Student: What is the starting design, and how does it sit on its target?

Tutor: It is a 92-residue minibinder against a MarR family winged helix-turn-helix transcriptional regulator from Cetobacterium. Every structure and change in binding described here is predicted, not measured.

Student: Here is the target sequence: MKKEQQCFDIICTIKKIFNFYLSSERFQNDCFGEEDSYHEKKIQLLKCIIDNPNKTITEIAEETSRTKSAVSQIVKKLVEKGLIEVEKDNLDKRKLVFIPTEKGIRVNSANRKYNIKMAKFLSKFLEDYTEKDIELFLKLLDRYNEFQKLEYSLKDRCNGS

And the starting binder: SESLRERFQEDLEKFMEELEKAFEELEEEFEEEMREAREKGGDDDDDDDDEIRELFEYNWKQFRPIYLIVFLIKFLIKVRRERRDDDDDEEE

Co-folded model of the target and the binder:
């Protein structure tokens, strides 16, 4: 009972904070700006290209859950910043090949190192908790993410009927 | 109460100071790495510094609220554990 209430309070608090960030487009624009939104999309796509060489724009769009038009816009930005190059396949001129540059690899490596360092900071902050405690926390976050996906699917069904 | 508010604010300030220090140390580490790479690769690597700097600014903005959520959860659990211990002591 007390632990169940504590877990529920944790979930509600995380949801409230996430909804504050997600639902306040004006706040995000004031604090992060439009260019910050491109940075997240840019880094995700760069990582996808580095991890999955030879994938088509359609396959990248599916993996990132984006439209082909959205991927194309982000690819254009990555090329502009010198992070990738785009070439036509020698065997199929309709197929595009995305080639990460040395700069793109260094940017992705820096992001990976950043994430590792911050995970170590979080691990130190949570050192009083066992791995089992942290696993439970991750399971609660995963269930929250599944709840958001279900809520989105229910809205699509209602709108699509 | 007010004592709980004071504890929360003190713990939060200490946590934020440590978090900001961790970000600053990481930023300095990467800036040094980029400076060394620029000296080896020539003068054309200034654009690399800009992209890495933008990455750090973005990550600070994105991770700061997540770490605040984790801090809040840990603080609430800490307070709950202390309230439970007080109840056990009263039974003695």
């Amino acid at each position: 009972m007390k632990k169940e209430q504590q877990c529920f309070d944790i979930i509600c608090t995380i949801k409230k904070i996430f909804n504050f960030y997600l639902s306040s487009e004006r706040f995000q624009n004031d604090c992060f700006g439009e260019e910050d939104s491109y940075h997240e999309k840019k880094i995700q796509l760069l990582k996808c290209i580095i991890d999955n060489p030879n994938k088509t724009i359609t396959e990248i769009a599916e993996e990132t859950s984006r439209t082909k038009s959205a991927v194309s816009q982000i690819v254009k930005k990555l090329v502009e910043k010198g992070l990738i190059e785009v070439e036509k396949d020698n065997l199929d001129k309709r197929k595009l090949v995305f080639i990460p540059t040395e700069k793109g690899i260094r940017v992705n490596s820096a992001n990976r190192k950043y994430n590792i360092k911050m995970a170590k900071f979080l691990s130190k902050f949570l050192e009083d908790y066992t791995e089992k405690d942290i696993e439970l926390f991750l399971k609660l976050l995963d269930r929250y993410n599944e709840f958001q996906k279900l809520e989105y699917s229910l809205k699509d069904r209602c709108n699509g009927s | 109460s007010e004592s709980l508010r004071e504890r929360f604010q003190e713990d939060l300030e200490k946590f934020m100071e440590e978090l900001e220090k961790a970000f600053e140390e990481l930023e300095e580490e990467f800036e040094e790495e980029m400076r060394e790479a620029r000296e080896k690769g020539g003068d054309d690597d200034d654009d690399d510094d800009d992209e890495i700097r933008e990455l750090f600014e973005y990550n600070w903005k994105q991770f700061r609220p997540i770490y605040l959520i984790v801090f809040l959860i840990k603080f609430l659990i800490k307070v709950r554990r202390e309230r439970r211990d007080d109840d056990d002591d009263e039974e003695e």

Tutor: Two binder helices lie against a mostly helical surface. Helix 1, from F15 to F30, runs along the target's F125, F121, M118, Y114 and A110. Helix 2 begins with polar contacts to the target's K103, R106, K42, K81 and E40, passes its Y114, then lays Y67, V70 and F71 on the hydrophobic stretch from the target's M118 to L126.

Student: What happens in round 1, with I to S at position 69?

Tutor: Predicted affinity holds steady. In helix 2, I69 rests against the target's F18, which the smaller, polar serine only grazes. That contact seems to contribute little here, and the starting sequence remains the working design.

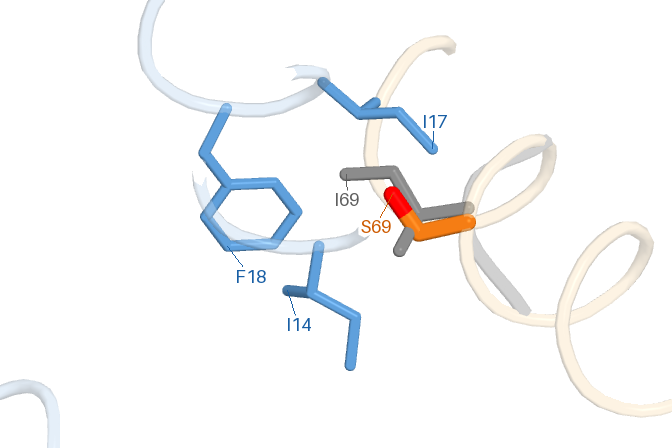
I to S at binder position 69 beside the target's I14, I17 and F18, with the old side chain gray, the new one orange and target residues blue. In every panel, a dashed line is a polar contact in that particular model; the discussion ignores those that don't recur across predictions.

Student: Round 2 pairs F to M at position 56 with K to E at position 61.

Tutor: Computed binding is about the same, so neither is kept. Both sit in helix 2. Methionine, also hydrophobic, takes over the phenylalanine's contact with the target's Y114. Reversing the charge at 61 removes a salt bridge to the target's D36, while one appears elsewhere, between binder R81 and target D133, and may compensate.

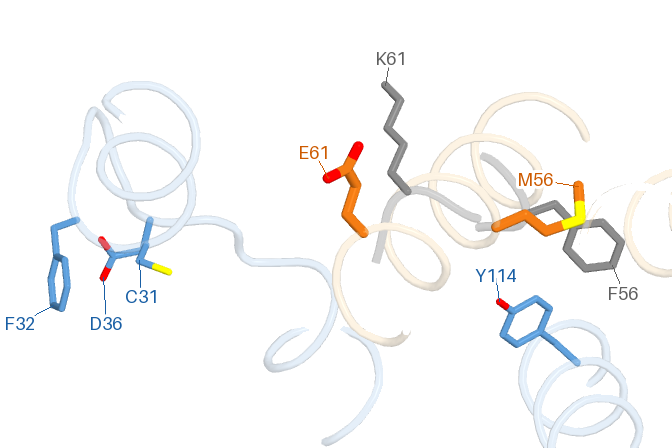
F to M at position 56 and K to E at position 61, with the target's C31, F32, D36 and Y114.

Student: And F to N at position 71, in round 3?

Tutor: That is predicted to impair binding, and it is dropped. F71, in helix 2, lies against the target's F125. With asparagine, the binder has no reliable placement, so there are no new contacts to read. A small polar amide is probably a poor substitute for a ring on this oily surface.

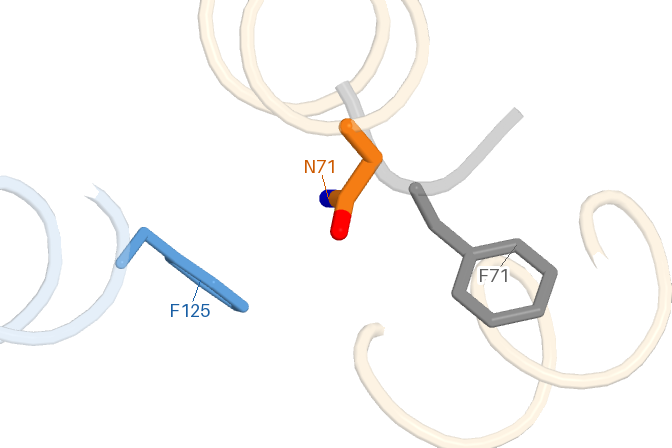
F to N at position 71, next to the target's F125.

Student: Round 4 is D to E at position 48.

Tutor: It comes out level in the prediction and is not kept. Early in helix 2, aspartate touches the target's K103 and forms a salt bridge with its R106. Glutamate does both and also leans on R106, but the added reach brings no evident benefit.

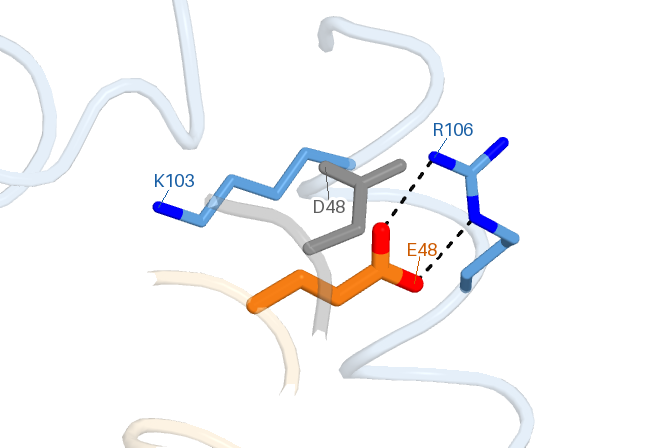
D to E at position 48, with the target's K103 and R106.

Student: What about round 5, F to Y at position 15 with F to L at position 71?

Tutor: Predicted affinity falls, and both are discarded. Binder F15, in helix 1, touches the target's F121 and F125, and F71 meets F125 from helix 2. The variant has no dependable pose. Adding a hydroxyl to one ring and removing the other could each disturb this aromatic cluster, and the pair cannot tell us which matters.

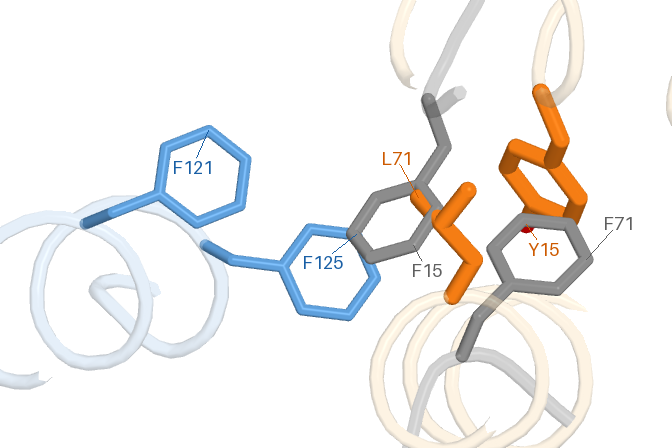
F to Y at position 15 and F to L at position 71, laid onto the earlier design's pose beside the target's F121 and F125.

Student: Round 6 makes F to Q at position 56 and N to D at position 59.

Tutor: The pair comes out behind in the prediction and is set aside. Both original residues touch the target's Y114, and N59 hydrogen-bonds to its N111. The new pose is too uncertain to interpret. Glutamine lacks the hydrophobic character that phenylalanine and methionine share, while aspartate adds a charge and cannot donate a hydrogen bond. Either might be responsible.

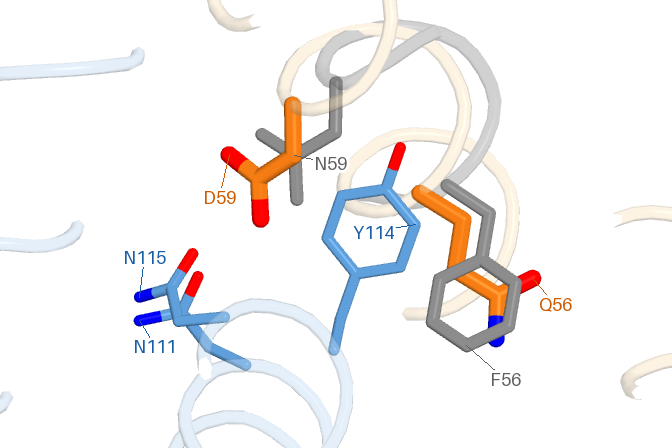
F to Q at position 56 and N to D at position 59, with the target's N111, Y114 and N115.

Student: Round 7 takes F to Y at position 15 by itself.

Tutor: Computed binding goes down, so phenylalanine stays. Again no trustworthy pose emerges. Tyrosine adds only a hydroxyl, which may be crowded or lack a partner near the target's F121 and F125. This change could account for round 5, leaving the effect of leucine at 71 unknown.

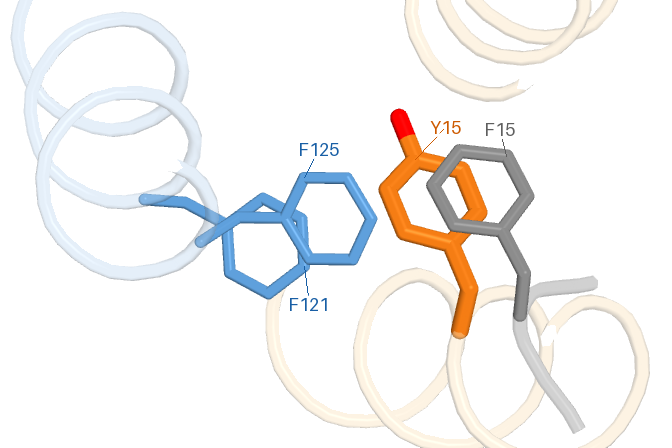
F to Y at position 15, with the target's F121 and F125.

Student: In round 8, D to E at position 48 returns with F to Y at position 56.

Tutor: Predicted affinity hardly moves, and the working design stands. Glutamate behaves as before, and tyrosine preserves the contact with the target's Y114. Position 56 apparently has room for a hydroxyl that position 15 does not tolerate.

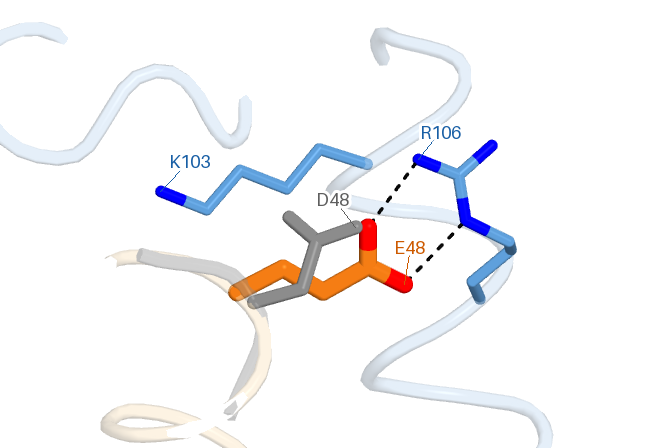
D to E at position 48, with the target's K103 and R106.

Student: How does Q to M at position 62 fare in round 9?

Tutor: Predicted affinity rises, and M62 enters the working design. The glutamine, midway along helix 2, has no lasting contact with the target. Methionine settles against the target's K15, F18 and F32. Its flexible, nonpolar chain suits two rings and the hydrocarbon stem of a lysine, so it probably buries surface that was going unused. Nearby, binder P65 now touches the target's F32, and K61 hydrogen-bonds to the backbone of the target's C31.

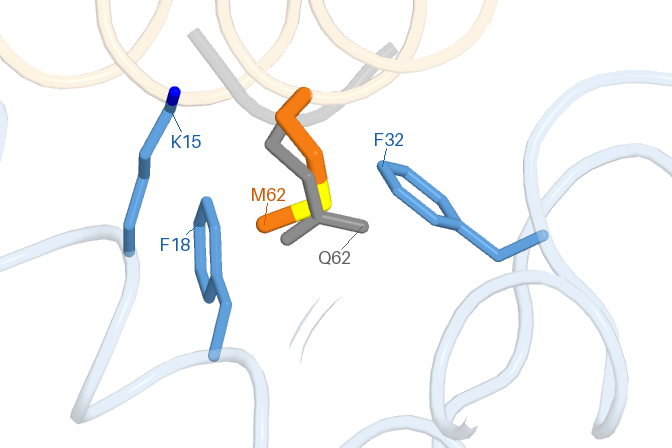
Q to M at position 62, with the target's K15, F18 and F32.

Student: Round 10 combines P to L at position 65 and V to I at position 70.

Tutor: Together they are predicted to improve binding, and both are carried forward. Proline touches the target's F32, whereas leucine meets its F18. Isoleucine keeps valine's contacts with the target's L122 and F125 and extends to its I14. Better hydrophobic filling may help, as may removing a proline from helix 2, but the two changes cannot be separated.

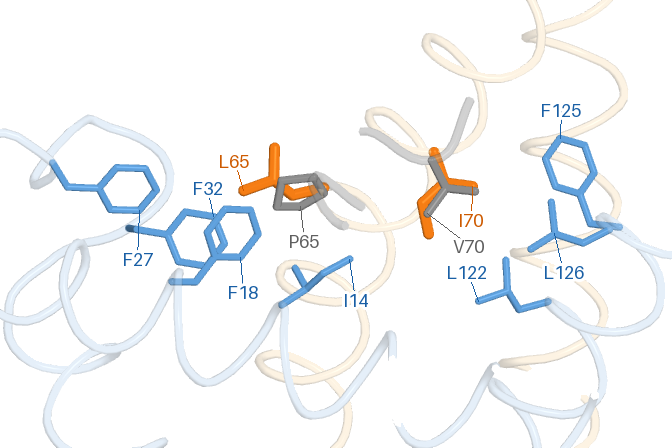
P to L at position 65 and V to I at position 70, with target residues including I14, F18, F32, L122 and F125.

Student: Round 11 brings E to I at position 29, D to V at position 48 and I to F at position 69.

Tutor: Computed binding goes up, and all three join the working design. In helix 1, E29 only brushes the target's K117, while isoleucine lies against its K113, Y114 and K117. V48 still touches the target's K103 but gives up the salt bridge to R106. F69 reaches the target's I14 as well as F18. The added nonpolar contact plausibly outweighs the lost charge pair, though no single change can take the credit.

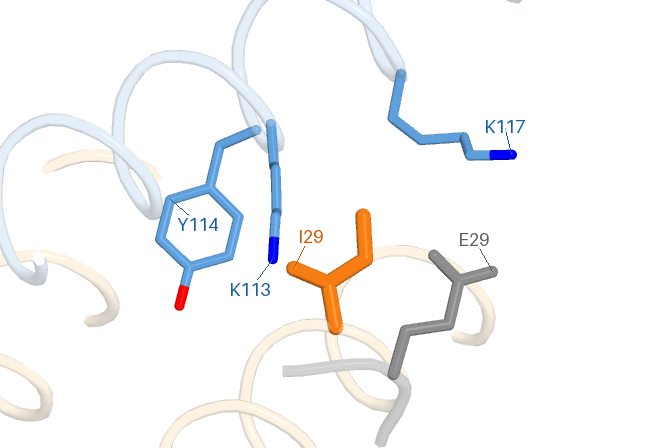
E to I at position 29, with the target's K113, Y114 and K117.

Student: What of round 12, with K to D at position 40, N to F at position 59 and K to N at position 74?

Tutor: Predicted affinity falls sharply, and none is kept. Binder K40, in helix 1, pairs with the target's E102, though it also sits near the like-charged R106. N59 hydrogen-bonds to the target's K15 and N111. K74, late in helix 2, touches the target's F125 and Y129, bonds to the F125 backbone and pairs with D128. The variant cannot be placed with confidence. Charge reversal, a bulky ring in a polar spot or a shortened side chain could each contribute.

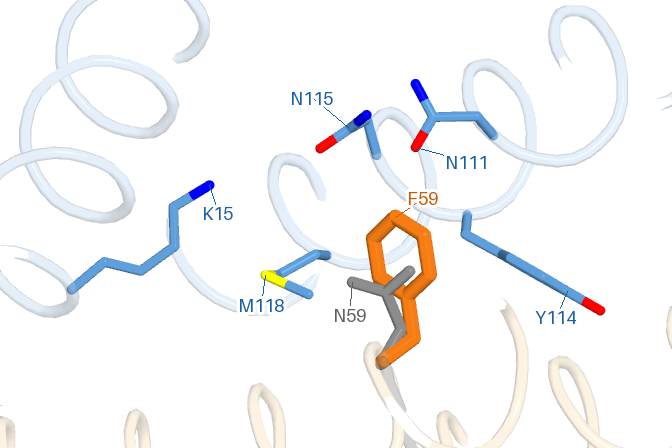
N to F at position 59, with the target's K15, N111, Y114, N115 and M118.

Student: Round 13 has I to Q at position 29 and E to T at position 54.

Tutor: This variant comes out behind in the prediction and is dropped. Glutamine loses isoleucine's hold on the target's K113, Y114 and K117. Threonine, in helix 2, rests on the target's H39, which glutamate only skims. The loss at 29 is the likelier cause and fits round 11, but it is not isolated.

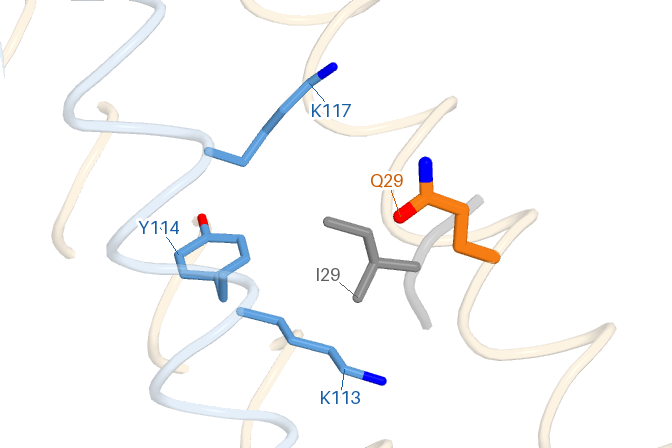
I to Q at position 29, with the target's K113, Y114 and K117.

Student: And round 14, F to H at position 30 with Y to F at position 67?

Tutor: The pair is predicted to improve binding and becomes part of the working design. F30, in helix 1, has little contact with the target's Y114, whereas histidine sits against it and forms a hydrogen bond. At 67, removing the hydroxyl sacrifices hydrogen bonds to the backbone of the target's M118 and L122, but the ring still touches M118, F121 and L122 and gains I11. Each ring may match its surroundings better, although their separate effects are unknown.

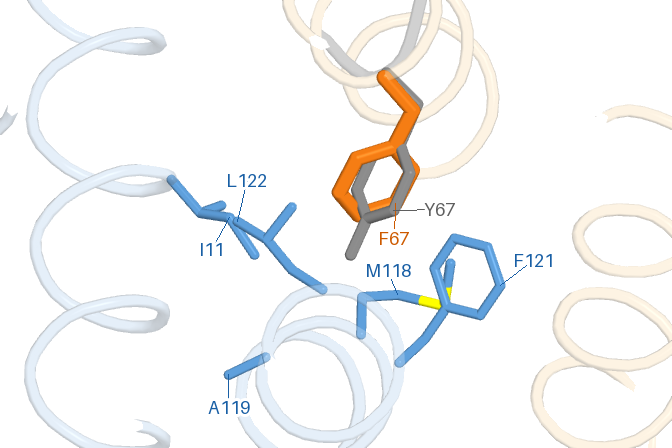
Y to F at position 67, with the target's I11, M118, A119, F121 and L122.

Student: Round 15 is I to V at position 29, K to I at position 40 and E to S at position 51.

Tutor: Computed binding is essentially unchanged, so none is adopted. Valine retains the contacts with the target's Y114 and K117. I40 lies against the target's R106, removing a like-charge encounter. S51, in helix 2, loses salt bridges to the target's K42 and K81, while binder E54 picks up K81. Gains and losses may cancel.

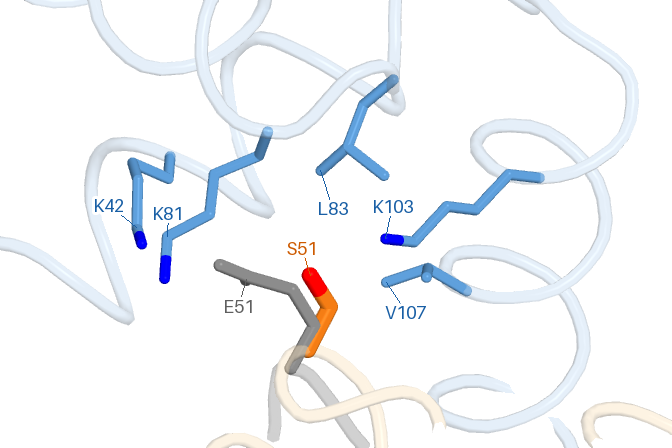
E to S at position 51, with the target's K42, K81, L83, K103 and V107.

Student: Which design is best overall?

Tutor: The one from round 14, carrying I29, H30, V48, M62, L65, F67, F69 and I70. It has a confidently modelled interface and is far ahead of the start in predicted binding. Its sequence is: SESLRERFQEDLEKFMEELEKAFEELEEIHEEEMREAREKGGDDDDDVDDEIRELFEYNWKMFRLIFLFIFLIKFLIKVRRERRDDDDDEEE

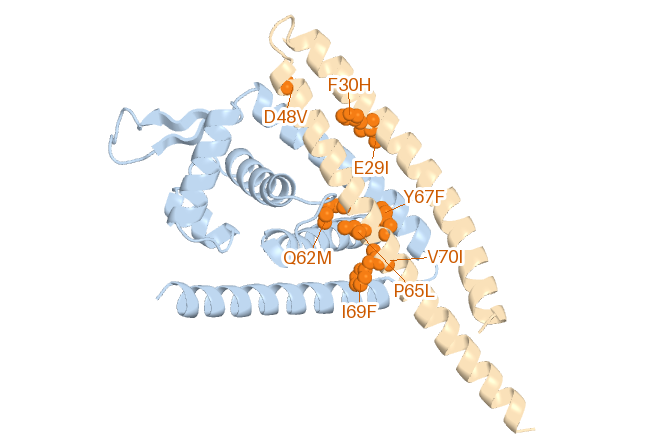
The final complex, with the target pale blue, the binder pale orange and side chains that differ from the start as orange spheres.

Student: So what does this target want from a binder?

Tutor: The predictions favor broad hydrophobic coverage. Keep phenylalanine at binder positions 15 and 71, against the target's F121 and F125, and put methionine at 62, by its F18 and F32. With support only from combined changes, they also favor nonpolar residues at 65, 67, 69 and 70, along the target's I11, I14, F32 and L122. Around the target's Y114, they lean toward isoleucine or valine at 29, histidine at 30 and a sizable, largely hydrophobic residue at 56.

Binder N59 and K74 make polar contacts that seem worth preserving, whereas the salt bridge from position 48 appears expendable. Avoid tyrosine at 15 and asparagine at 71, and be wary of glutamine at 29 or 56 and of aspartate or phenylalanine at 59.